The target was a putative pterin-4-alpha-carbinolamine dehydratase from Micrococcaceae.

Target sequence: MSPDEVLNTEELERNLQRLPGWSYEAGTLRTRVACASAQQAIDLFAEIAELAQQAEHHPDVDWRFDKLLIALTSHDVGGKITARDVALAQQISHAVLAAQADLG

Starting antibody Fv, with the heavy chain (HC) and light chain (LC) each numbered sequentially: VH: EVQLVQSGAEVKKPGSSVKVSCKASGGTDIFAMISWVRQAPGQGLEWMGVIFLLLGSANYAQKFQGRVTITADESTSTAYMELSSLRSEDTAVYYCARRGKRTQKGTRSYYWGQGTLVTVSS VL: NFMLTQPHSVSESPGKTVTISCTRSSGKLYNRYAQWYQQRPGSAPTTVIYDKKPWPSGVPDRFSGSIDSSSNSASLTISGLKTEDEADYYCQSYDPSKQSTVFGGGTKLTVL

Structure prediction before any mutation:
Amino acid sequence: MSPDEVLNTEELERNLQRLPGWSYEAGTLRTRVACASAQQAIDLFAEIAELAQQAEHHPDVDWRFDKLLIALTSHDVGGKITARDVALAQQISHAVLAAQADLG
Amino acid sequence: EVQLVQSGAEVKKPGSSVKVSCKASGGTDIFAMISWVRQAPGQGLEWMGVIFLLLGSANYAQKFQGRVTITADESTSTAYMELSSLRSEDTAVYYCARRGKRTQKGTRSYYWGQGTLVTVSS
Amino acid sequence: NFMLTQPHSVSESPGKTVTISCTRSSGKLYNRYAQWYQQRPGSAPTTVIYDKKPWPSGVPDRFSGSIDSSSNSASLTISGLKTEDEADYYCQSYDPSKQSTVFGGGTKLTVL
């Protein structure tokens, strides 16, 4: 599947099974990250931002003290989920767990 | 506290496989990251790979890709590392390392197993 | 992957302070990935620094960690050196883009 191709319902369901800690709502993949401190949330946000820059694909990030609320969608295809959203969600999941934060 | 107990030392022939176990006491955390690290005689620590329990996926160092398999059985709190096509340069002490539960202060640590000596000789 | 460079050895007298450096060759070194391990001869490694602080409980407060963004390095500082601190020390960092871990080459600390 090309990175710009919108996932159909079946594809989305399969990919969600491989994204524990993420949920789907209204064209958006969402997760919550719980850190040990506000400083750790800042550091993890910086890491996620670097991943986004490398992928040339960016989430919406809402920083709230020691937590990050993360939302992914592909605005260039009408706010739908593409392979780019799934790939970046997977990278974020690994970074969160490696940073010893909680996902979901 | 987490305590990690590994399986005993093994002597292996070149070309064979070894499977080392690592059993945790004190419970598990679905957010655990379980790593395998080896140390050849007189050498430093060498990362082999990791399994992320929440994700059900393992990642391996490129050097070991295709020869190493890391798995976990959370019903027994045991992780496994299997290394195939053994060579003499695989002679090393093999360690597991596992992150503990988040403390009430929100921090975690890694706990190390005692190590398993694997000797590969003809 | 990046490399983590540590001095091969450092030495200092009892009661003094030593700092062991760990420099990352490329990409940014973040606090949460700069962990330190102590290994005494014949023993498994143990964790002495997690997230800049001594952890787990039982690691003396005289151990501390820091990150210097400008030099892209982490440091382990041990004050009030004791002969029991003589060991090999390894830093560790994670590469999220490769989902892999890197260890430094290790530093032999001698307490003279």
């Amino acid at each position: 599947m090309s990175p710009d191709e919108v996932l159909n319902t079946e594809e989305l369901e399969r990919n969600l099974q491989r994204l524990p800690g993420w949920s789907y709502e209204a064209g958006t993949l969402r997760t919550r990250v719980a850190c040990a401190s506000a400083q750790q949330a800042i550091d993890l946000f910086a890491e996620i931002a670097e991943l986004a820059q490398q992928a040339e694909h960016h989430p919406d990030v809402d920083w709230r003290f020691d937590k990050l609320l993360i939302a992914l969608t592909s605005h260039d295809v009408g706010g739908k989920i593409t392979a780019r959203d799934v790939a970046l969600a997977q990278q974020i999941s690994h970074a969160v767990l490696a940073a010893q934060a909680d996902l979901g | 506290e987490v305590q990690l107990v590994q399986s005993g030392a093994e002597v292996k022939k070149p070309g064979s496989s070894v499977k080392v176990s690592c059993k945790a006491s004190g419970g598990t955390d679905i957010f655990a990251m379980i790593s395998w690290v080896r140390q050849a005689p007189g050498q430093g620590l060498e990362w082999m790979g990791v399994i992320f329990l929440l994700l059900g996926s393992a990642n391996y160092a490129q050097k070991f890709q295709g020869r190493v398999t890391i798995t976990a059985d959370e019903s027994t709190s045991t992780a496994y590392m299997e290394l195939s096509s053994l060579r003499s340069e695989d002679t090393a002490v093999y360690y597991c390392a596992r992150r503990g539960k988040r403390t009430q202060k929100g921090t975690r640590s890694y706990y190390w197993g005692q190590g398993t000596l694997v000797t590969v000789s003809s | 992957n990046f490399m983590l460079t540590q001095p091969h050895s450092v030495s200092e007298s009892p009661g003094k302070t030593v700092t062991i450096s760990c420099t990352r060759s490329s990409g940014k070194l973040y606090n949460r990935y700069a962990q330190w391990y102590q290994q005494r001869p014949g023993s498994a490694p143990t964790t002495v620094i997690y997230d800049k602080k001594p952890w787990p409980s039982g690691v003396p407060d005289r151990f501390s960690g820091s990150i210097d963004s400008s030099s892209n390095s982490a440091s382990l500082t041990i004050s009030g050196l004791k002969t029991e601190d003589e060991a090999d020390y390894y830093c560790q960092s994670y590469d999220p883009s490769k989902q892999s871990t890197v260890f430094g080459g290790g530093t032999k600390l001698t307490v003279l």

All structures and effects on binding were computed, and none was measured by experiment.

### HC S109G

The substitution HC S109G, in CDR-H3, improved predicted binding. Serine had only grazed target Q100, and glycine did the same, so the contacts did not explain the gain. Glycine may have let the loop adopt a more favorable backbone conformation. The substitution was carried forward.

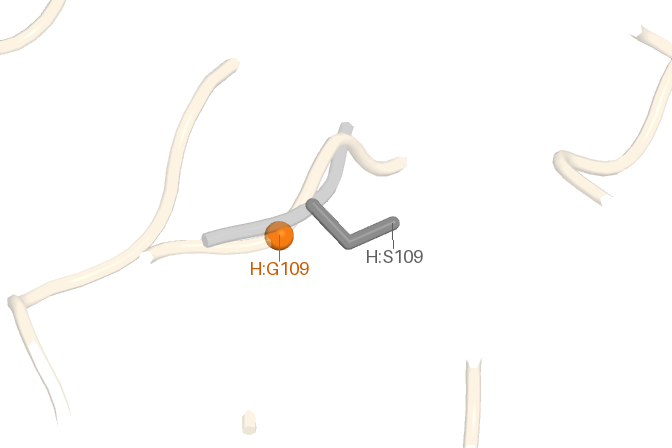
HC S109G, with the old side chain gray and the new residue orange; target residues, blue in close-ups, are too distant to appear here. Each close-up shows one of several predicted models, with close polar atoms joined by dashes; a bond that most other predictions lack is treated as absent in the text.

### HC S57N/LC Y94R

A variant combining HC S57N in CDR-H2 with LC Y94R in CDR-L3 was predicted to bind more weakly and was not kept. Asparagine preserved the serine's hydrogen bond to target H94. The arginine packed against target A98, as the tyrosine had, and also reached A99 and formed a salt bridge with E47. Meanwhile LC R32 lost its own bridge to E47 and gained contact with target Q40. The new ion pair thus appeared merely to replace an existing one, although neither substitution could be blamed individually.

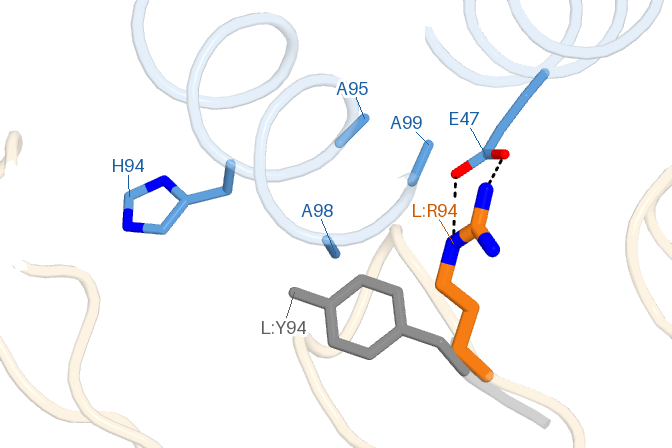
LC Y94R with target E47, H94, A95, A98 and A99.

### HC F52Y

Predicted binding was reduced by HC F52Y in CDR-H2. Phenylalanine had rested against H94, L97 and A98 on a target helix, whereas tyrosine retained H94 and L97 but lost A98. The added hydroxyl probably fitted poorly against this largely nonpolar patch, and phenylalanine stayed.

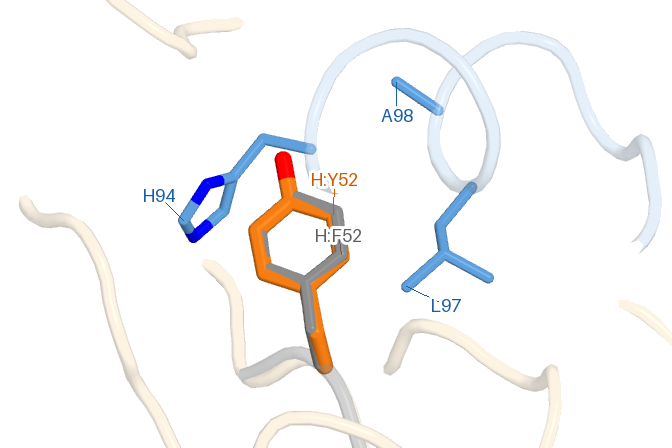
HC F52Y beside target H94, L97 and A98.

### LC Y30N

With LC Y30N in CDR-L1, the antibody was predicted to bind much more weakly. Tyrosine had lain against target A46 and E47 and hydrogen-bonded to E50, all on one helix. Asparagine made no lasting contact, presumably because it was too short to span the gap. Tyrosine was retained.

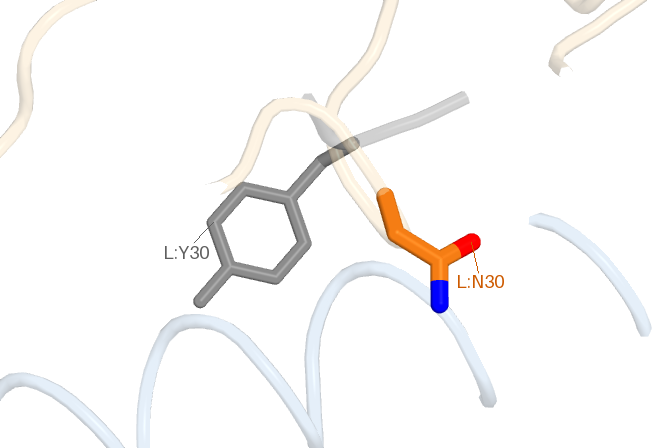
LC Y30N, with the earlier binder superimposed on the new pose and no target residue near enough to show.

### HC S57T/LC Y33R

The pair HC S57T/LC Y33R, in CDR-H2 and CDR-L1, improved predicted binding. Threonine kept the hydrogen bond to target H94 and, with its extra methyl group, also packed against that residue. LC Y33 had hydrogen-bonded to target E47 and touched E47, A98 and A99. Arginine gave up A98 but replaced the hydrogen bond with a salt bridge.

LC R32 again lost its bridge to target E47, so that loss was evidently tolerable, while HC R99 gained one to target D102. Either substitution could have supplied the benefit, and both entered the best design so far.

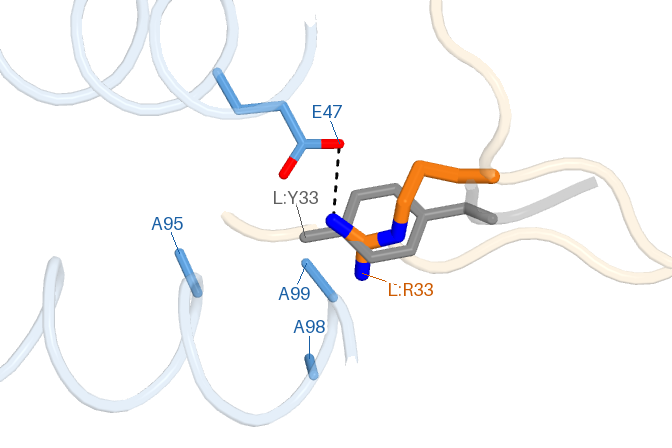
LC Y33R with target E47, A95, A98 and A99.

### HC R102W

HC R102W, in CDR-H3, reduced predicted binding and was dropped. Arginine had hydrogen-bonded to the backbone of target A34, touched A36 and paired with D102. Tryptophan only brushed A36. The binder also shifted, and LC Y30 lost its hydrogen bond to target E50 while LC R33 lost its hold on E47. The bulky, rigid indole may have been accommodated only at the expense of these LC contacts.

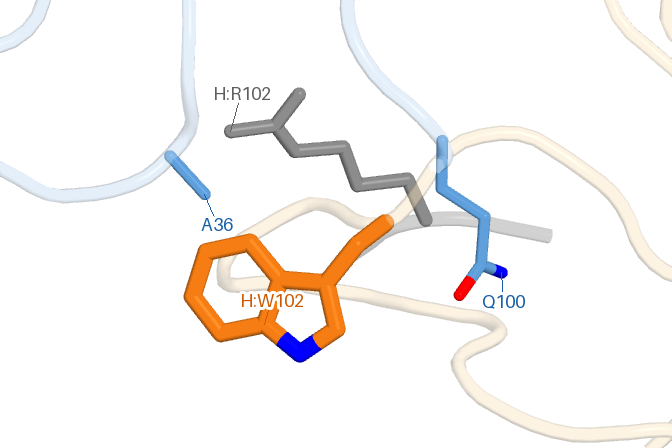
HC R102W near target A36 and Q100, with the earlier binder superimposed on the new pose.

### HC F31I/F52I

Predicted binding fell sharply with HC F31I/F52I, in CDR-H1 and CDR-H2. HC F31 had covered target L97, D102 and L103, and HC F52 had covered H94, L97 and A98. The variant could not be placed reliably on the target, so its contacts were unknown. Branched isoleucines may have been unable to replace the broad aromatic faces around L97, but the two effects were not separated. Both phenylalanines stayed.

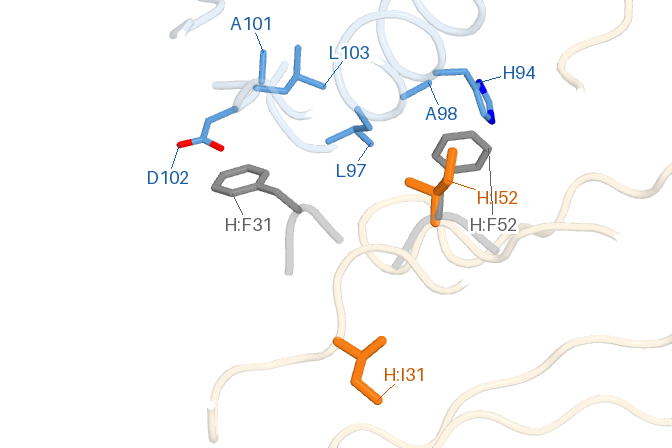
HC F31I/F52I overlaid on the earlier pose, with target H94, L97, A98, A101, D102 and L103.

### HC R108G/LC Y94L

The variant HC R108G/LC Y94L, altered in CDR-H3 and CDR-L3, was predicted to bind far more weakly and was discarded. HC R108 had used its backbone to hydrogen-bond to target Q100, and LC Y94 had leaned on target A98. No dependable model of the new complex emerged. A looser CDR-H3, the missing aromatic ring or both could have been responsible.

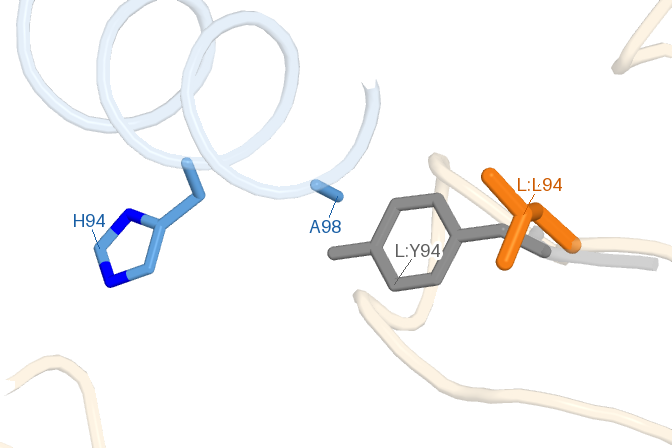
LC Y94L overlaid on the earlier pose, with target H94 and A98.

### HC R102A

HC R102A, in CDR-H3, improved predicted binding and was carried forward. Alanine surrendered the arginine's interactions with target A34, A36 and D102, leaving only a glancing contact with D102. Elsewhere, HC Y110 gained packing against target Q100, and framework residue LC Y50 reached target A36 and hydrogen-bonded to Q40. LC Y30 and R33 lost packing against target A46 and E47, respectively.

Given the opposite result with tryptophan, a small side chain here probably left room for other residues to settle onto the target. The arginine had been dispensable despite its favorable-looking contacts.

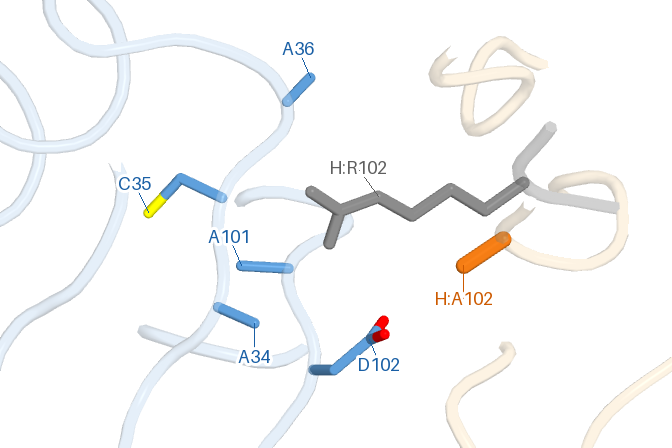
HC R102A with target A34, C35, A36, A101 and D102.

### HC K101G

At the adjacent CDR-H3 position, HC K101G greatly reduced predicted binding. Lysine had made no persistent contact, and glycine scarcely reached target Q100. The binder nevertheless moved: HC F31 lost target L103, and HC R108 lost both its packing against Q100 and its salt bridge to D102. Lysine, which was retained, may have helped maintain a loop shape that flexible glycine could not.

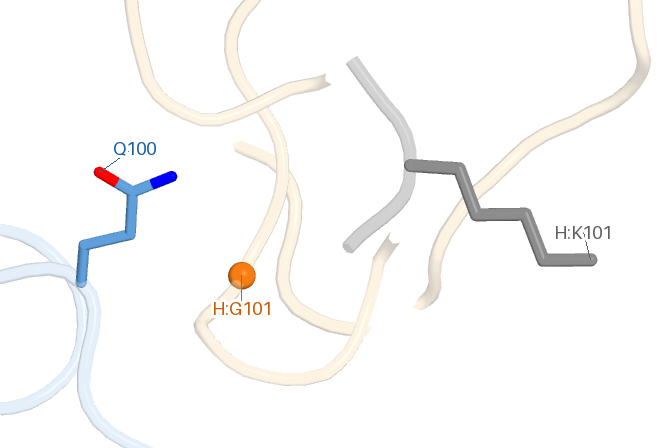
HC K101G near target Q100, with the earlier binder superimposed on the new pose.

### LC N31T

Predicted binding was essentially unchanged by LC N31T in CDR-L1. Asparagine had no stable partner on the target, and threonine only skimmed target D43 and E47, consistent with a peripheral position. The best design so far stayed as it was.

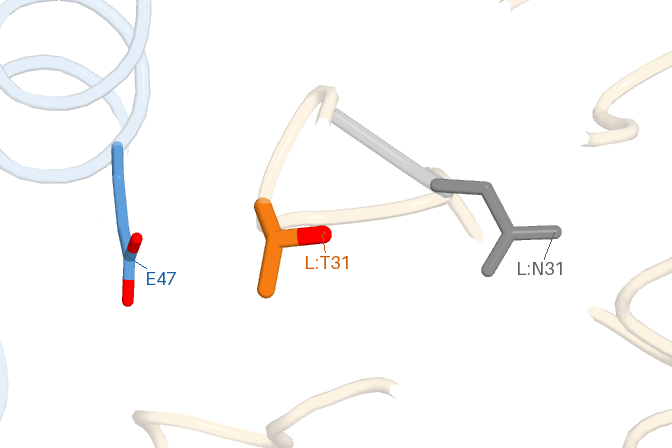
LC N31T near target E47, with the earlier binder superimposed on the new pose.

### HC F52Y/K101G

Together, HC F52Y/K101G, in CDR-H2 and CDR-H3, gave much weaker predicted binding. Tyrosine again held target H94 and L97 but lost A98. Glycine made marginal contact with target D102, where lysine had made no steady one, and HC R108 no longer packed against Q100. An unfavorable approach between LC D51 and target D43 disappeared, apparently without compensating. Each substitution had been detrimental alone, and the pair was not kept.

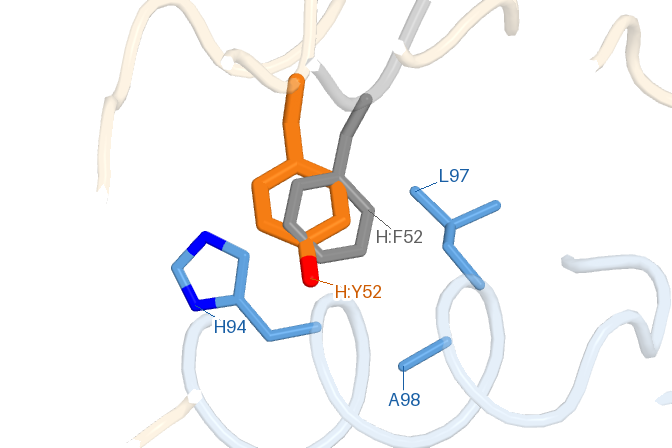
HC F52Y in the double variant, with target H94, L97 and A98.

### HC F31K/F52Y

The variant HC F31K/F52Y, in CDR-H1 and CDR-H2, was predicted to bind more weakly and was set aside. Lysine exchanged the phenylalanine's packing against target L97, D102 and L103 for a salt bridge to D102 and a hydrogen bond to the L103 backbone. Tyrosine once more lacked the A98 contact.

The binder shifted, and CDR-H3 gained hydrogen bonds to target Q100, but HC M33 lost target A98 and HC R99 lost its links to A101 and D102. The lysine may have competed with HC R99 for D102. Because HC F52Y was unfavorable alone, the lysine's own effect remained uncertain.

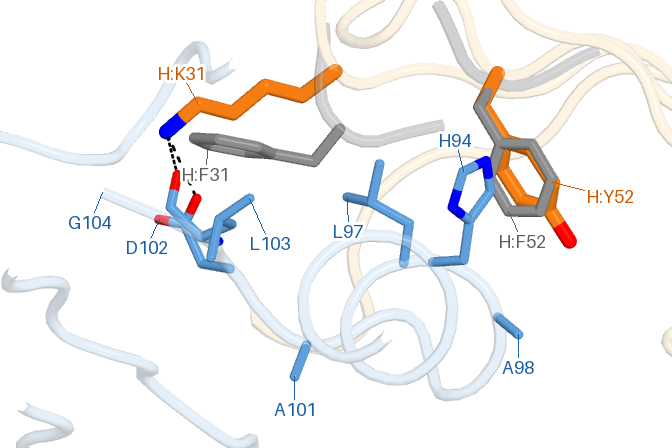
HC F31K/F52Y with target residues including H94, L97, A98, D102 and L103.

### LC P96A

A large reduction in predicted binding followed LC P96A in CDR-L3. Proline had nestled against target E47 and L51, whereas alanine reached only E47. Across the interface, HC R99 traded its bonds to target A101 and D102 for hydrogen bonds to A98 and Q100, and HC R108 lost its packing against Q100. Proline probably provided both nonpolar contact and loop rigidity, and it was retained.

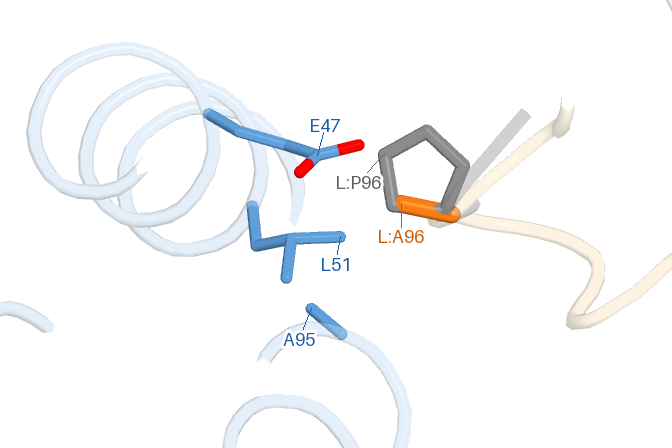
LC P96A with target E47, L51 and A95.

### HC M33V/LC N31T

With HC M33V/LC N31T, in CDR-H1 and CDR-L1, the antibody was predicted to bind more tightly, and both substitutions were kept. Methionine had touched target A98, while valine packed against L97 instead. Neither residue at LC position 31 made a lasting contact, and LC Y50 gained a hydrogen bond to the backbone of target Q100. Since LC N31T alone had been neutral in the same background, the compact valine was the likelier source of the gain, perhaps by filling out the nonpolar cluster around L97.

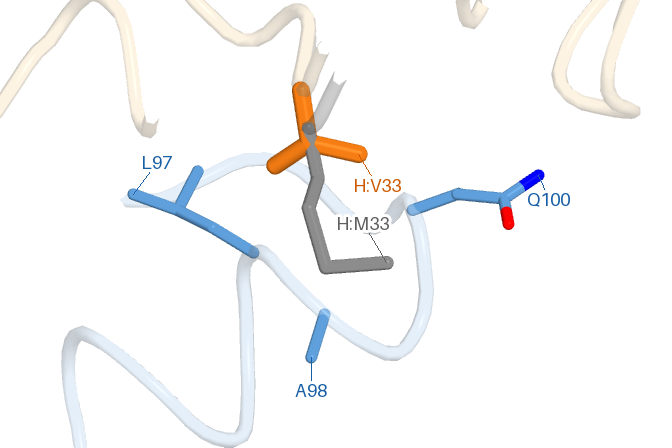
HC M33V with target L97, A98 and Q100.

### The resulting design and the target's preferences

The best design overall carried HC M33V/S57T/R102A/S109G and LC N31T/Y33R, and it was predicted to bind far more tightly than the starting antibody.

Final sequence: VH: EVQLVQSGAEVKKPGSSVKVSCKASGGTDIFAVISWVRQAPGQGLEWMGVIFLLLGTANYAQKFQGRVTITADESTSTAYMELSSLRSEDTAVYYCARRGKATQKGTRGYYWGQGTLVTVSS VL: NFMLTQPHSVSESPGKTVTISCTRSSGKLYTRRAQWYQQRPGSAPTTVIYDKKPWPSGVPDRFSGSIDSSSNSASLTISGLKTEDEADYYCQSYDPSKQSTVFGGGTKLTVL

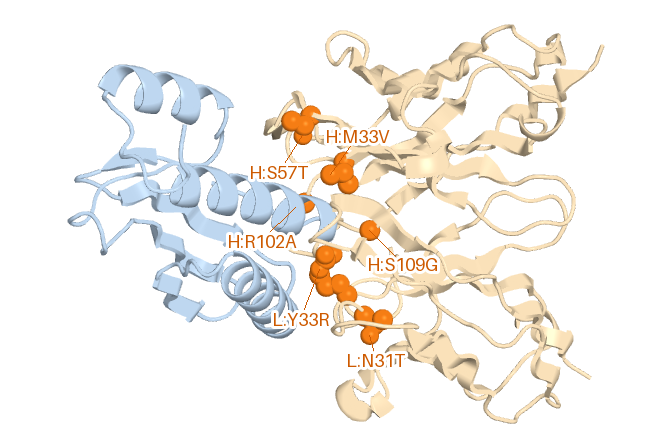
The final complex, with the target pale blue, the binder pale orange and side chains that differ from the start as orange spheres.

The predictions favored a nonpolar cover over target H94, L97, A98 and L103. It was built from phenylalanines at HC 31 and 52, a compact valine at HC 33 and the unvaried leucines at HC 54 and 55. At its edge, HC T57 hydrogen-bonded to target H94 and LC Y94 lay against A98. Along the target helix bearing E47, the models favored tyrosine at LC 30 and proline at LC 96, and the best design paired LC R33 with E47. The target loop from Q100 to D102 was held by hydrogen bonds and salt bridges from HC R99 and R108, assisted by LC Y50, with small residues preferred at HC 102 and 109.

The predictions argued against a hydroxyl on the HC 52 ring, bulk at HC 102, glycine at HC 101, a short side chain at LC 30 and loss of proline at LC 96. Replacements of HC F31, HC R108 and LC Y94 also accompanied weaker predicted binding, although these were tried only in combinations.